User: A tryptophan near the N-terminus of scallop (Pectinidae) profilin sits at the centre of this nanobody's site.
The target is: MEPVPTWDQLITGQLLRHNVVSGVLLLTRHGQPAYTYGELDIDPTVKESQNFVKAFQQTQSHQTSKNDTFTIQFKNRQQVNFTVYKRSHCSIYATSYGNRDSLIICNLPHGVMLCTSHLPTQAGQVITLVEHFCDMLRA
The starting nanobody is: EVQLVESGGGLVQPGGSLTLSCAASGFTVRNYYMAWYRQAPGKKRELVAFIARGGSTFYMDSVKGRFTISRDNAKNSVYLQMNSLRAEDTAVYYCAASENIWGELSWGQGTLVTVSS

Predicted structure:
């Protein structure tokens, strides 16, 4: 008997079908990877995972004089630092130096999802796709 | 313990209709993501219809407009209304559930739908 699929057909069909997302990492509320795709098929440290999971706990303490950053160690290459440019109670948008890379962090009922993309993919296109997918799960 | 029991499968002619039911116990369907999958002989099990905790739905393209997933929280059940059935809809249909979108799915035993003249 073939292995029975998980939710990956939903992800493949709705999030990945347009080839604009370069990596996906889903973390449980406890910071454990529950799903990985592409360049975000990584094994983050406990501290790194907690930084992502706790990001939405600090939304109300957002300070206008501080830039928030997130650091990602990609699977095959150097660390990339992402600087937040927009924040809400359910999503965080960040960009790398020179706007080469985009990071979207989404607050979901059971964890957080990170999605990355790179030029020439436009950040707005990826944001639109990712937010539609996340809204389906949030509703 | 989580249990899912499908019913309503059977033999039906092309163009006919069936309603599949999935009775759940051990959890509240309102708090879970629920789905119907199907598996035809020799093929991989595929997602047919999905309903989120808040009621948002998804359907595979070949069934959109013909199938409707619904949830009855009072009966703790999920349904799949299948209309305009075609031979390619022949498969074992499975109810599936999980509390979170990334977790392991709980499965029923399946109910056979055969669409044949």
């Amino acid at each position: 008997m073939e292995p029975v699929p998980t939710w990956d057909q939903l992800i493949t069909g709705q999030l990945l079908r347009h080839n604009v997302v370069s990596g996906v990492l889903l973390l449980t509320r406890h910071g454990q990877p529950a799903y990985t795709y592409g360049e975000l098929d990584i094994d983050p440290t406990v501290k790194e995972s907690q930084n992502f999971v706790k990001a939405f706990q600090q939304t109300q303490s957002h300070q206008t004089s501080k830039n928030d950053t997130f650091t990602i160690q990609f699977k095959n290459r150097q660390q990339v630092n992402f600087t937040v440019y927009k924040r809400s109670h359910c999503s965080i948008y960040a960009t790398s130096y020179g706007n080469r890379d985009s990071l979207i962090i989404c607050n979901l009922p059971h964890g957080v999802m990170l999605c990355t993309s790179h030029l020439p993919t436009q950040a707005g296109q990826v944001i639109t796709l990712v937010e539609h997918f996340c809204d389906m799960l949030r509703a | 313990e989580v249990q899912l029991v499908e019913s309503g499968g059977g033999l039906v002619q092309p163009g006919g209709s069936l309603t599949l039911s999935c009775a759940a116990s051990g959890f509240t369907v309102r708090n879970y993501y629920m789905a119907w999958y199907r598996q035809a002989p020799g093929k991989k099990r595929e997602l047919v219809a999905f309903i989120a905790r808040g009621g948002s739905t998804f359907y595979m393209d070949s069934v959109k407009g013909r199938f409707t997933i619904s949830r009855d929280n009072a009966k703790n059940s999920v349904y799949l209304q299948m209309n305009s059935l075609r031979a390619e809809d022949t498969a074992v249909y499975y109810c599936a559930a999980s509390e979170n979108i990334w977790g392991e799915l709980s499965w029923g035993q399946g109910t056979l739908v055969t669409v044949s003249s």
What surrounds that tryptophan?

Advisor: Profilin's W7 meets side chains from all three CDRs. Numbering runs sequentially along each chain, not by an antibody scheme. All structures and outcomes here are computed, not measured.

User: The first round is R53→Y in the binder's CDR2, where arginine only grazes profilin's P109, H110 and A139. How would it alter engagement?

Advisor: Predicted engagement is essentially unchanged, so the start remains the incumbent, the design to beat. Tyrosine lies against profilin's P109 and hydrogen-bonds to H110, but these loop contacts apparently add little.

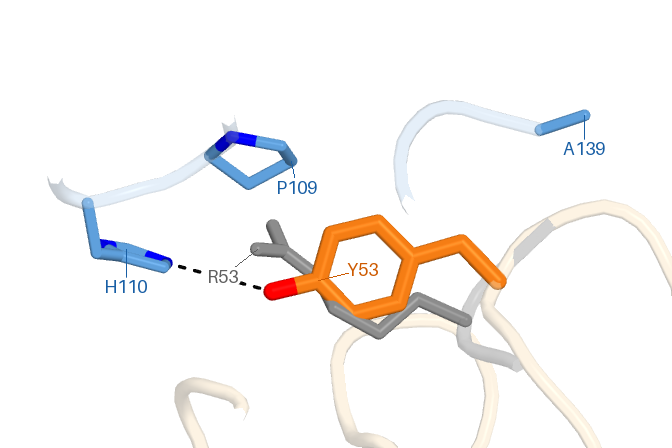
R53→Y, with the old side chain gray, the new one orange and profilin's P109, H110 and A139 blue. The close-ups each come from a single predicted structure, whose polar contacts are dashed; some don't hold up in repeat predictions, and the text doesn't count them.

User: Next come Y33→R and N100→A. The binder's Y33 rests on profilin's W7 and hydrogen-bonds to the L137 backbone, while its N100 touches profilin's H110 and makes a backbone hydrogen bond to W7. Does this variant lose affinity?

Advisor: Yes, predicted affinity falls, and the incumbent stays. No reliable pose emerges. A charge beside tryptophan and leucine may be unwelcome, but either change could be responsible.

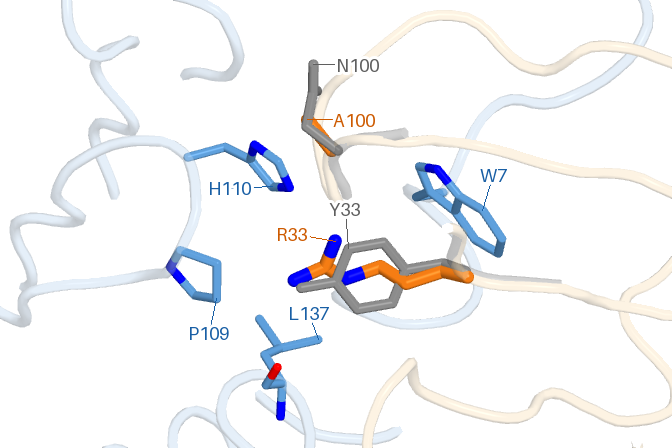
Y33→R and N100→A, laid onto the incumbent's pose beside profilin's W7, P109, H110 and L137.

User: W102→F replaces a CDR3 tryptophan lying against profilin's L26, A34 and L108. Which way does binding move, if at all?

Advisor: Upward: predicted binding improves, making this the incumbent. Phenylalanine keeps those contacts and adds profilin's L27, H110 and G111, although the binder's S98 loses its hydrogen bond to W7. The smaller ring probably sits more comfortably against these hydrophobic strands.

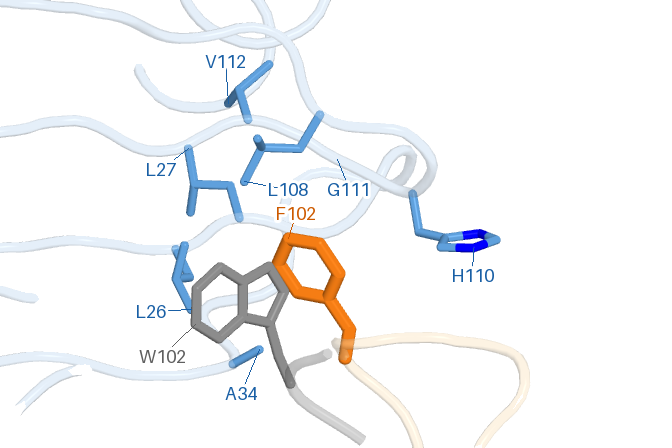
W102→F among profilin's L26, L27, A34, L108, H110 and G111.

User: How would Y33→H with G103→E affect engagement? The tyrosine touches profilin's W7 and L137, bonding to the latter's backbone; the CDR3 glycine has no lasting contact.

Advisor: They strengthen modelled engagement, and both carry forward. Histidine keeps only the W7 contact, and glutamate brushes profilin's T6. The binder's S98 regains its hydrogen bond, while its I101 and F102 reach profilin's L26 and V112 respectively. CDR3 may settle better, though neither change can be credited alone.

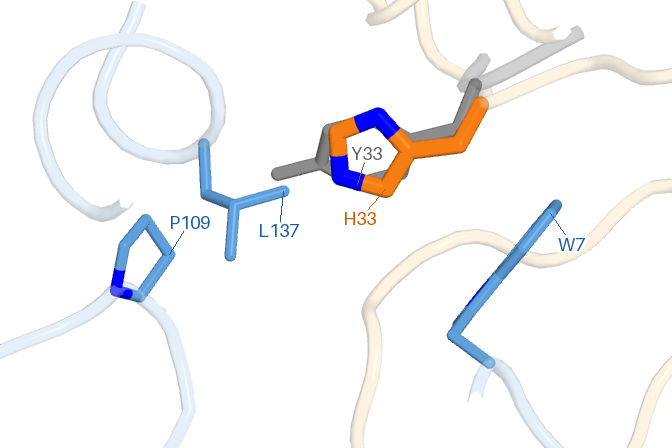
Y33→H beside profilin's W7, P109 and L137.

User: H33→V replaces that CDR1 histidine resting on profilin's W7. Is affinity lost?

Advisor: Yes, predicted affinity drops sharply, so histidine stays. The variant cannot be placed with confidence. Short, branched valine may be unable to cover the tryptophan ring.

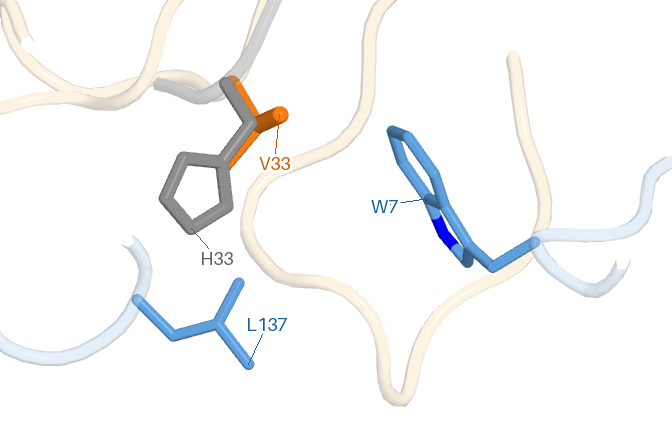
H33→V near profilin's W7 and L137.

User: Take F50→Y with F102→P. In CDR2, F50 touches profilin's W7, L10 and M136; in CDR3, F102 fills the target patch around L26 and L108. What is the direction of any effect?

Advisor: Steeply downward: predicted binding deteriorates, and neither change is kept. There is no dependable pose. Proline removes an aromatic ring and constrains the loop, while tyrosine brings a hydroxyl into greasy surroundings; either might hurt.

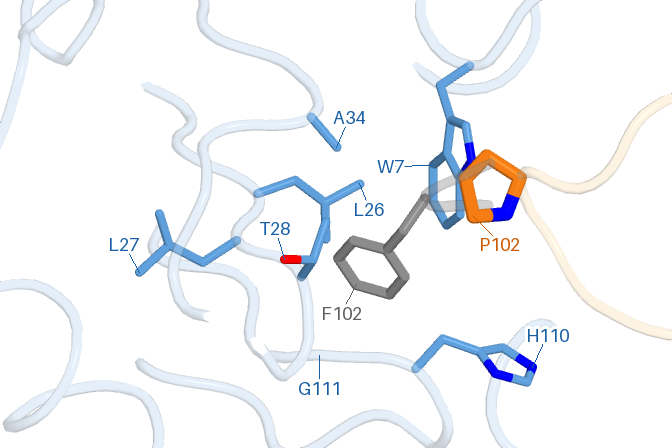
F102→P with profilin's W7, L26, L27, T28, A34 and H110.

User: What would H33→M with R53→M do to engagement? The histidine leans on profilin's W7, and the arginine skims its A139.

Advisor: Engagement is predicted to strengthen, giving a new incumbent. The binder's M33 spans profilin's W7 and L137, while its M53 only grazes L137. Framework Y37 bonds to the target's T6 backbone and framework W107 meets its P5, though F102 lets go of profilin's V112. Flexible, nonpolar methionine plausibly suits the space between tryptophan and leucine, but this round does not isolate it.

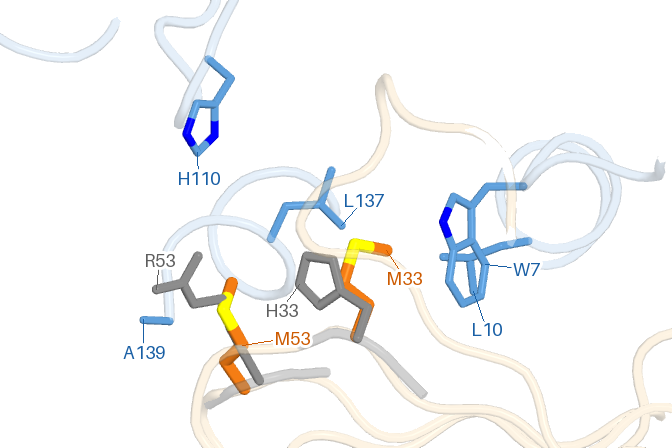
H33→M and R53→M with profilin's W7, L10, H110, L137 and A139.

User: F58→V changes a CDR2 ring that lies along profilin's L10, G13 and Q14. Does the variant lose affinity?

Advisor: No, it gains predicted affinity and becomes the incumbent. Valine still touches profilin's L10 and Q14, and the binder's F102 recovers its contact with V112. A compact side chain against this helix may let the nanobody seat better.

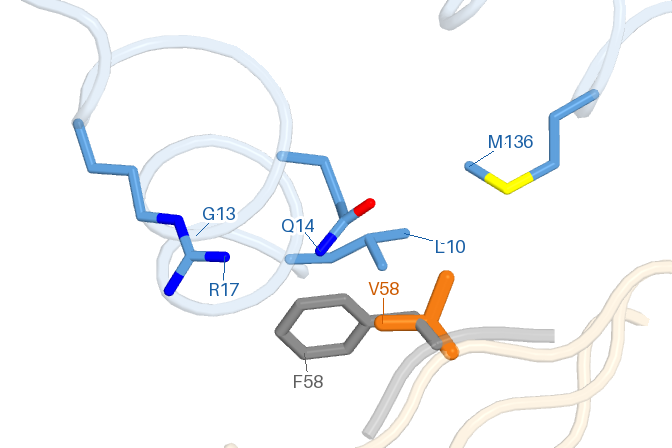
F58→V beside profilin's L10, G13, Q14, R17 and M136.

User: S98→P replaces a CDR3 serine that both touches and hydrogen-bonds to profilin's W7. Which way does binding go?

Advisor: Downward: computed binding deteriorates greatly, so serine stays. No trustworthy pose results. Proline lacks both the hydroxyl and the backbone NH, so it probably forfeits the bond and may distort the loop.

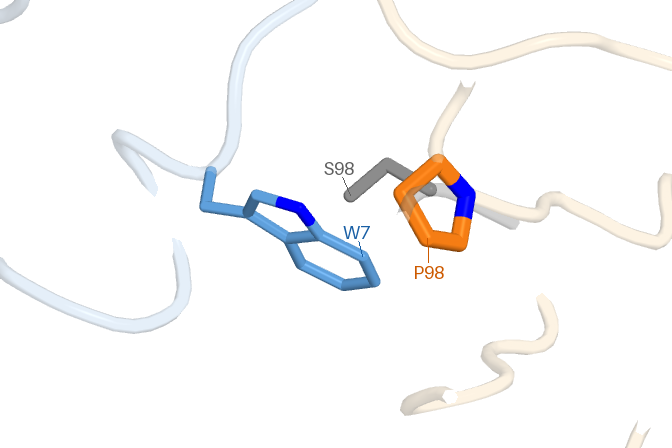
S98→P, laid onto the incumbent's pose beside profilin's W7.

User: How would A52→F with F102→Q alter engagement? The CDR2 alanine touches profilin's M136, and the phenylalanine occupies the target's L26 and L108 patch.

Advisor: They weaken predicted engagement severely, and the incumbent holds. The placement is uncertain. A bulky ring might crowd profilin's M136, and polar glutamine seems poorly matched to leucines, but their effects cannot be separated.

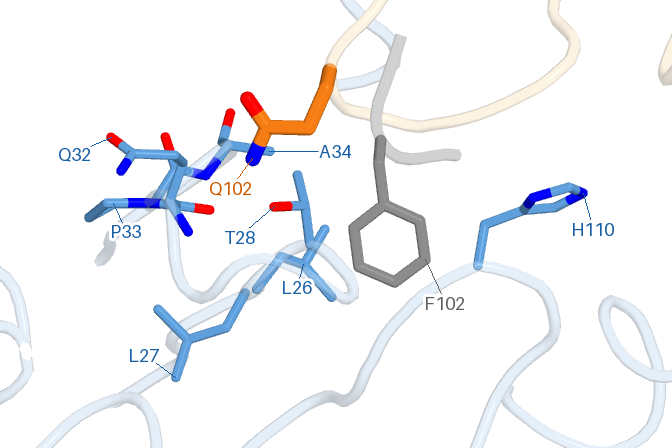
F102→Q, laid onto the incumbent's pose near profilin's L26, L27, T28, A34 and H110.

User: M33→H with F102→W restores two earlier residues. The methionine contacts profilin's W7 and L137, and the phenylalanine sits in the same strand patch. Does affinity fall?

Advisor: Yes, predicted affinity falls a long way, and both changes are dropped. Yet histidine keeps both contacts, and tryptophan retains all but profilin's V112 while adding a hydrogen bond to its L27 backbone. The contacts do not explain so large a loss.

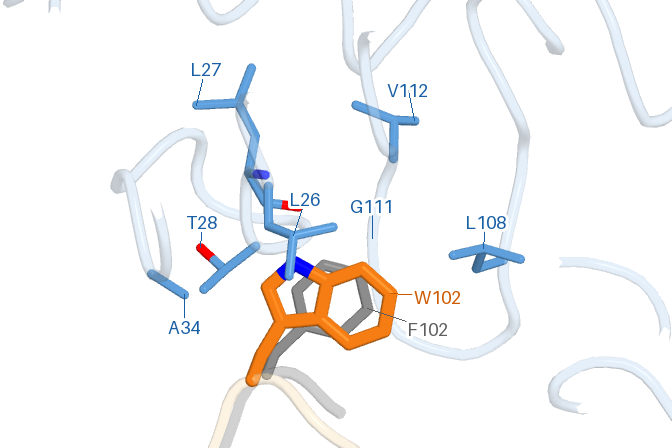
F102→W among profilin's L26, L27, T28, A34, L108 and V112.

User: A35→M enlarges a CDR1 alanine tucked against profilin's W7. In which direction, if any, does binding shift?

Advisor: Downward: predicted binding worsens, so alanine remains. Methionine still touches W7, but the binder's F50 loses its contact with that ring and S98 loses its hydrogen bond. Although other contacts appear, the extra bulk seems to disturb the tryptophan's cradle.

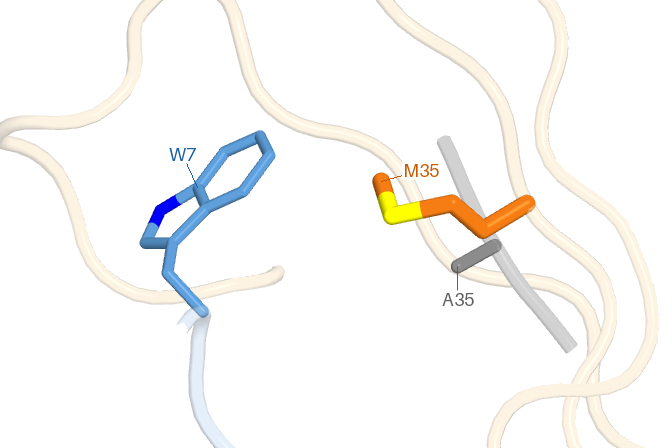
A35→M beside profilin's W7.

User: How would M34→F affect engagement? This binder methionine hardly reaches profilin's W7.

Advisor: It leaves modelled engagement about the same, and the incumbent stands. The binder's N100 gains a backbone hydrogen bond to W7, but phenylalanine itself only grazes that residue, probably because this position faces the nanobody's core.

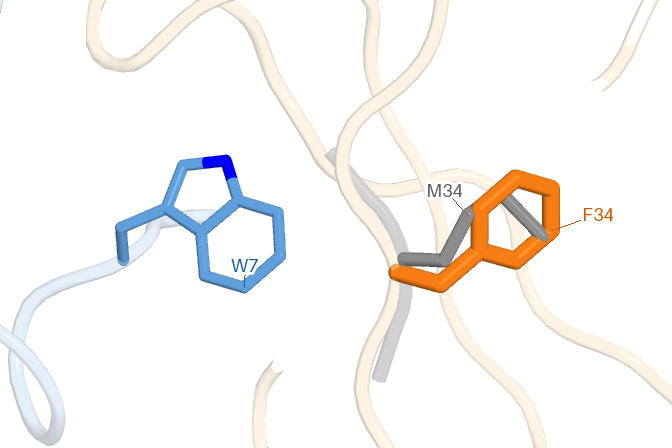
M34→F near profilin's W7.

User: Consider M53→R with S56→K in CDR2. The methionine brushes profilin's L137 and A139, and the serine brushes its M136. Does this variant lose affinity?

Advisor: No, predicted affinity is roughly preserved, though the pair is not adopted. Arginine finds no steady partner, while lysine lies against profilin's M136. These positions appear peripheral enough to accept a charge.

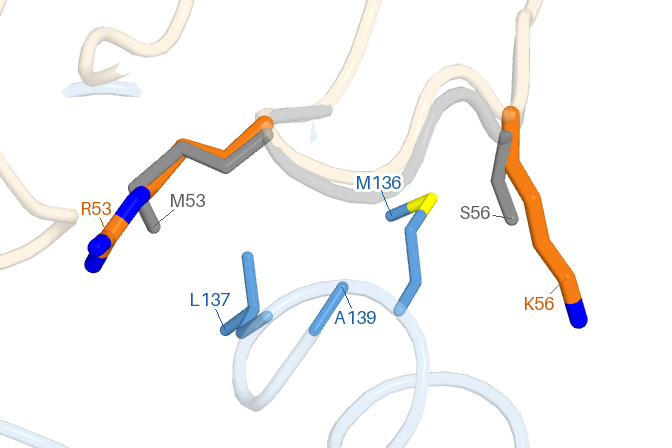
M53→R and S56→K near profilin's M136, L137 and A139.

User: L105→I alters a CDR3 leucine that covers profilin's P5, T6 and W7 and shares a backbone hydrogen bond with P5. Which way does binding move?

Advisor: Sharply downward in the prediction, so leucine stays. The variant has no convincing pose. Isoleucine branches closer to the backbone, which may spoil the fit against profilin's N-terminal loop.

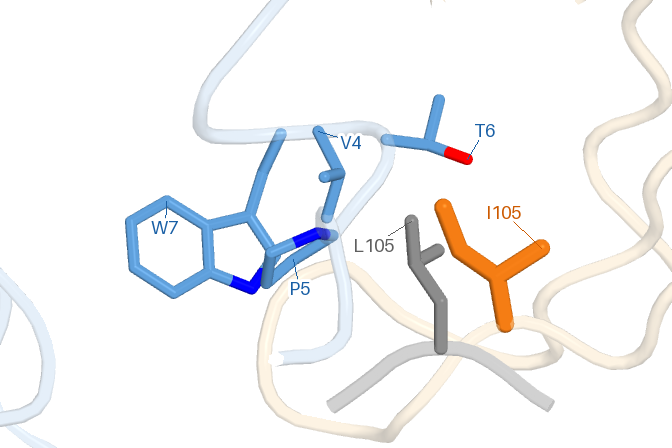
L105→I beside profilin's V4, P5, T6 and W7.

User: How would E103→R together with L105→I affect engagement? The glutamate just skims profilin's W7, while the leucine lies along its P5, T6 and W7.

Advisor: Predicted engagement weakens greatly, and neither is kept. Arginine likewise only skims W7, while isoleucine retains just profilin's T6 and loses the backbone bond. Since L105→I alone is so damaging, it could account for this result.

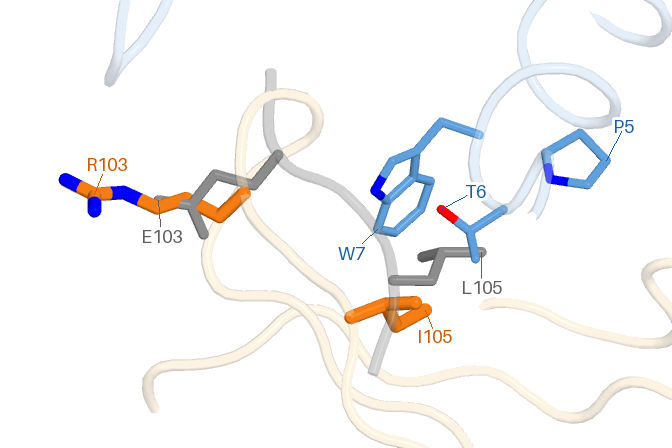
E103→R and L105→I with profilin's P5, T6 and W7.

User: Which design is best overall?

Advisor: The incumbent carrying Y33→M, R53→M, F58→V, W102→F and G103→E. It has a confidently modelled interface and is predicted to bind far better than the start.
Its sequence is: EVQLVESGGGLVQPGGSLTLSCAASGFTVRNYMMAWYRQAPGKKRELVAFIAMGGSTVYMDSVKGRFTISRDNAKNSVYLQMNSLRAEDTAVYYCAASENIFEELSWGQGTLVTVSS

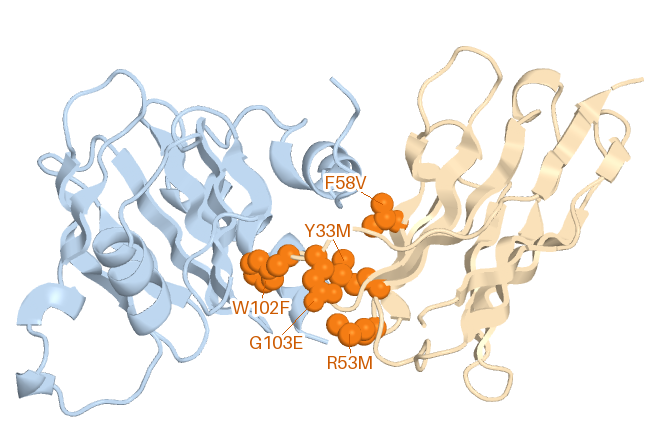
The final complex, with profilin pale blue, the nanobody pale orange and side chains that differ from the start as orange spheres.

User: What does this target want from a binder?

Advisor: The predictions favor a close, mostly nonpolar cradle for profilin's W7, built from the binder's M33, A35, F50, S98, I101 and L105. Within it, they prefer small alanine at 35, hydrogen-bonding serine at 98 and leucine at 105. Methionine at 33 belongs to the best combination, although it is never varied alone.

Profilin's hydrophobic strands favor phenylalanine over tryptophan at binder position 102, and its helix at L10 and Q14 favors valine over phenylalanine at 58. The framework adds backbone hydrogen bonds from R45 and L47 to profilin's Q9, and a salt bridge from D61 to profilin's R17.

Binder positions 34, 53 and 56 look tolerant. The predictions argue against valine at 33, methionine at 35, proline at 98 and isoleucine at 105 and, from paired changes only, against giving up the aromatic ring at 102.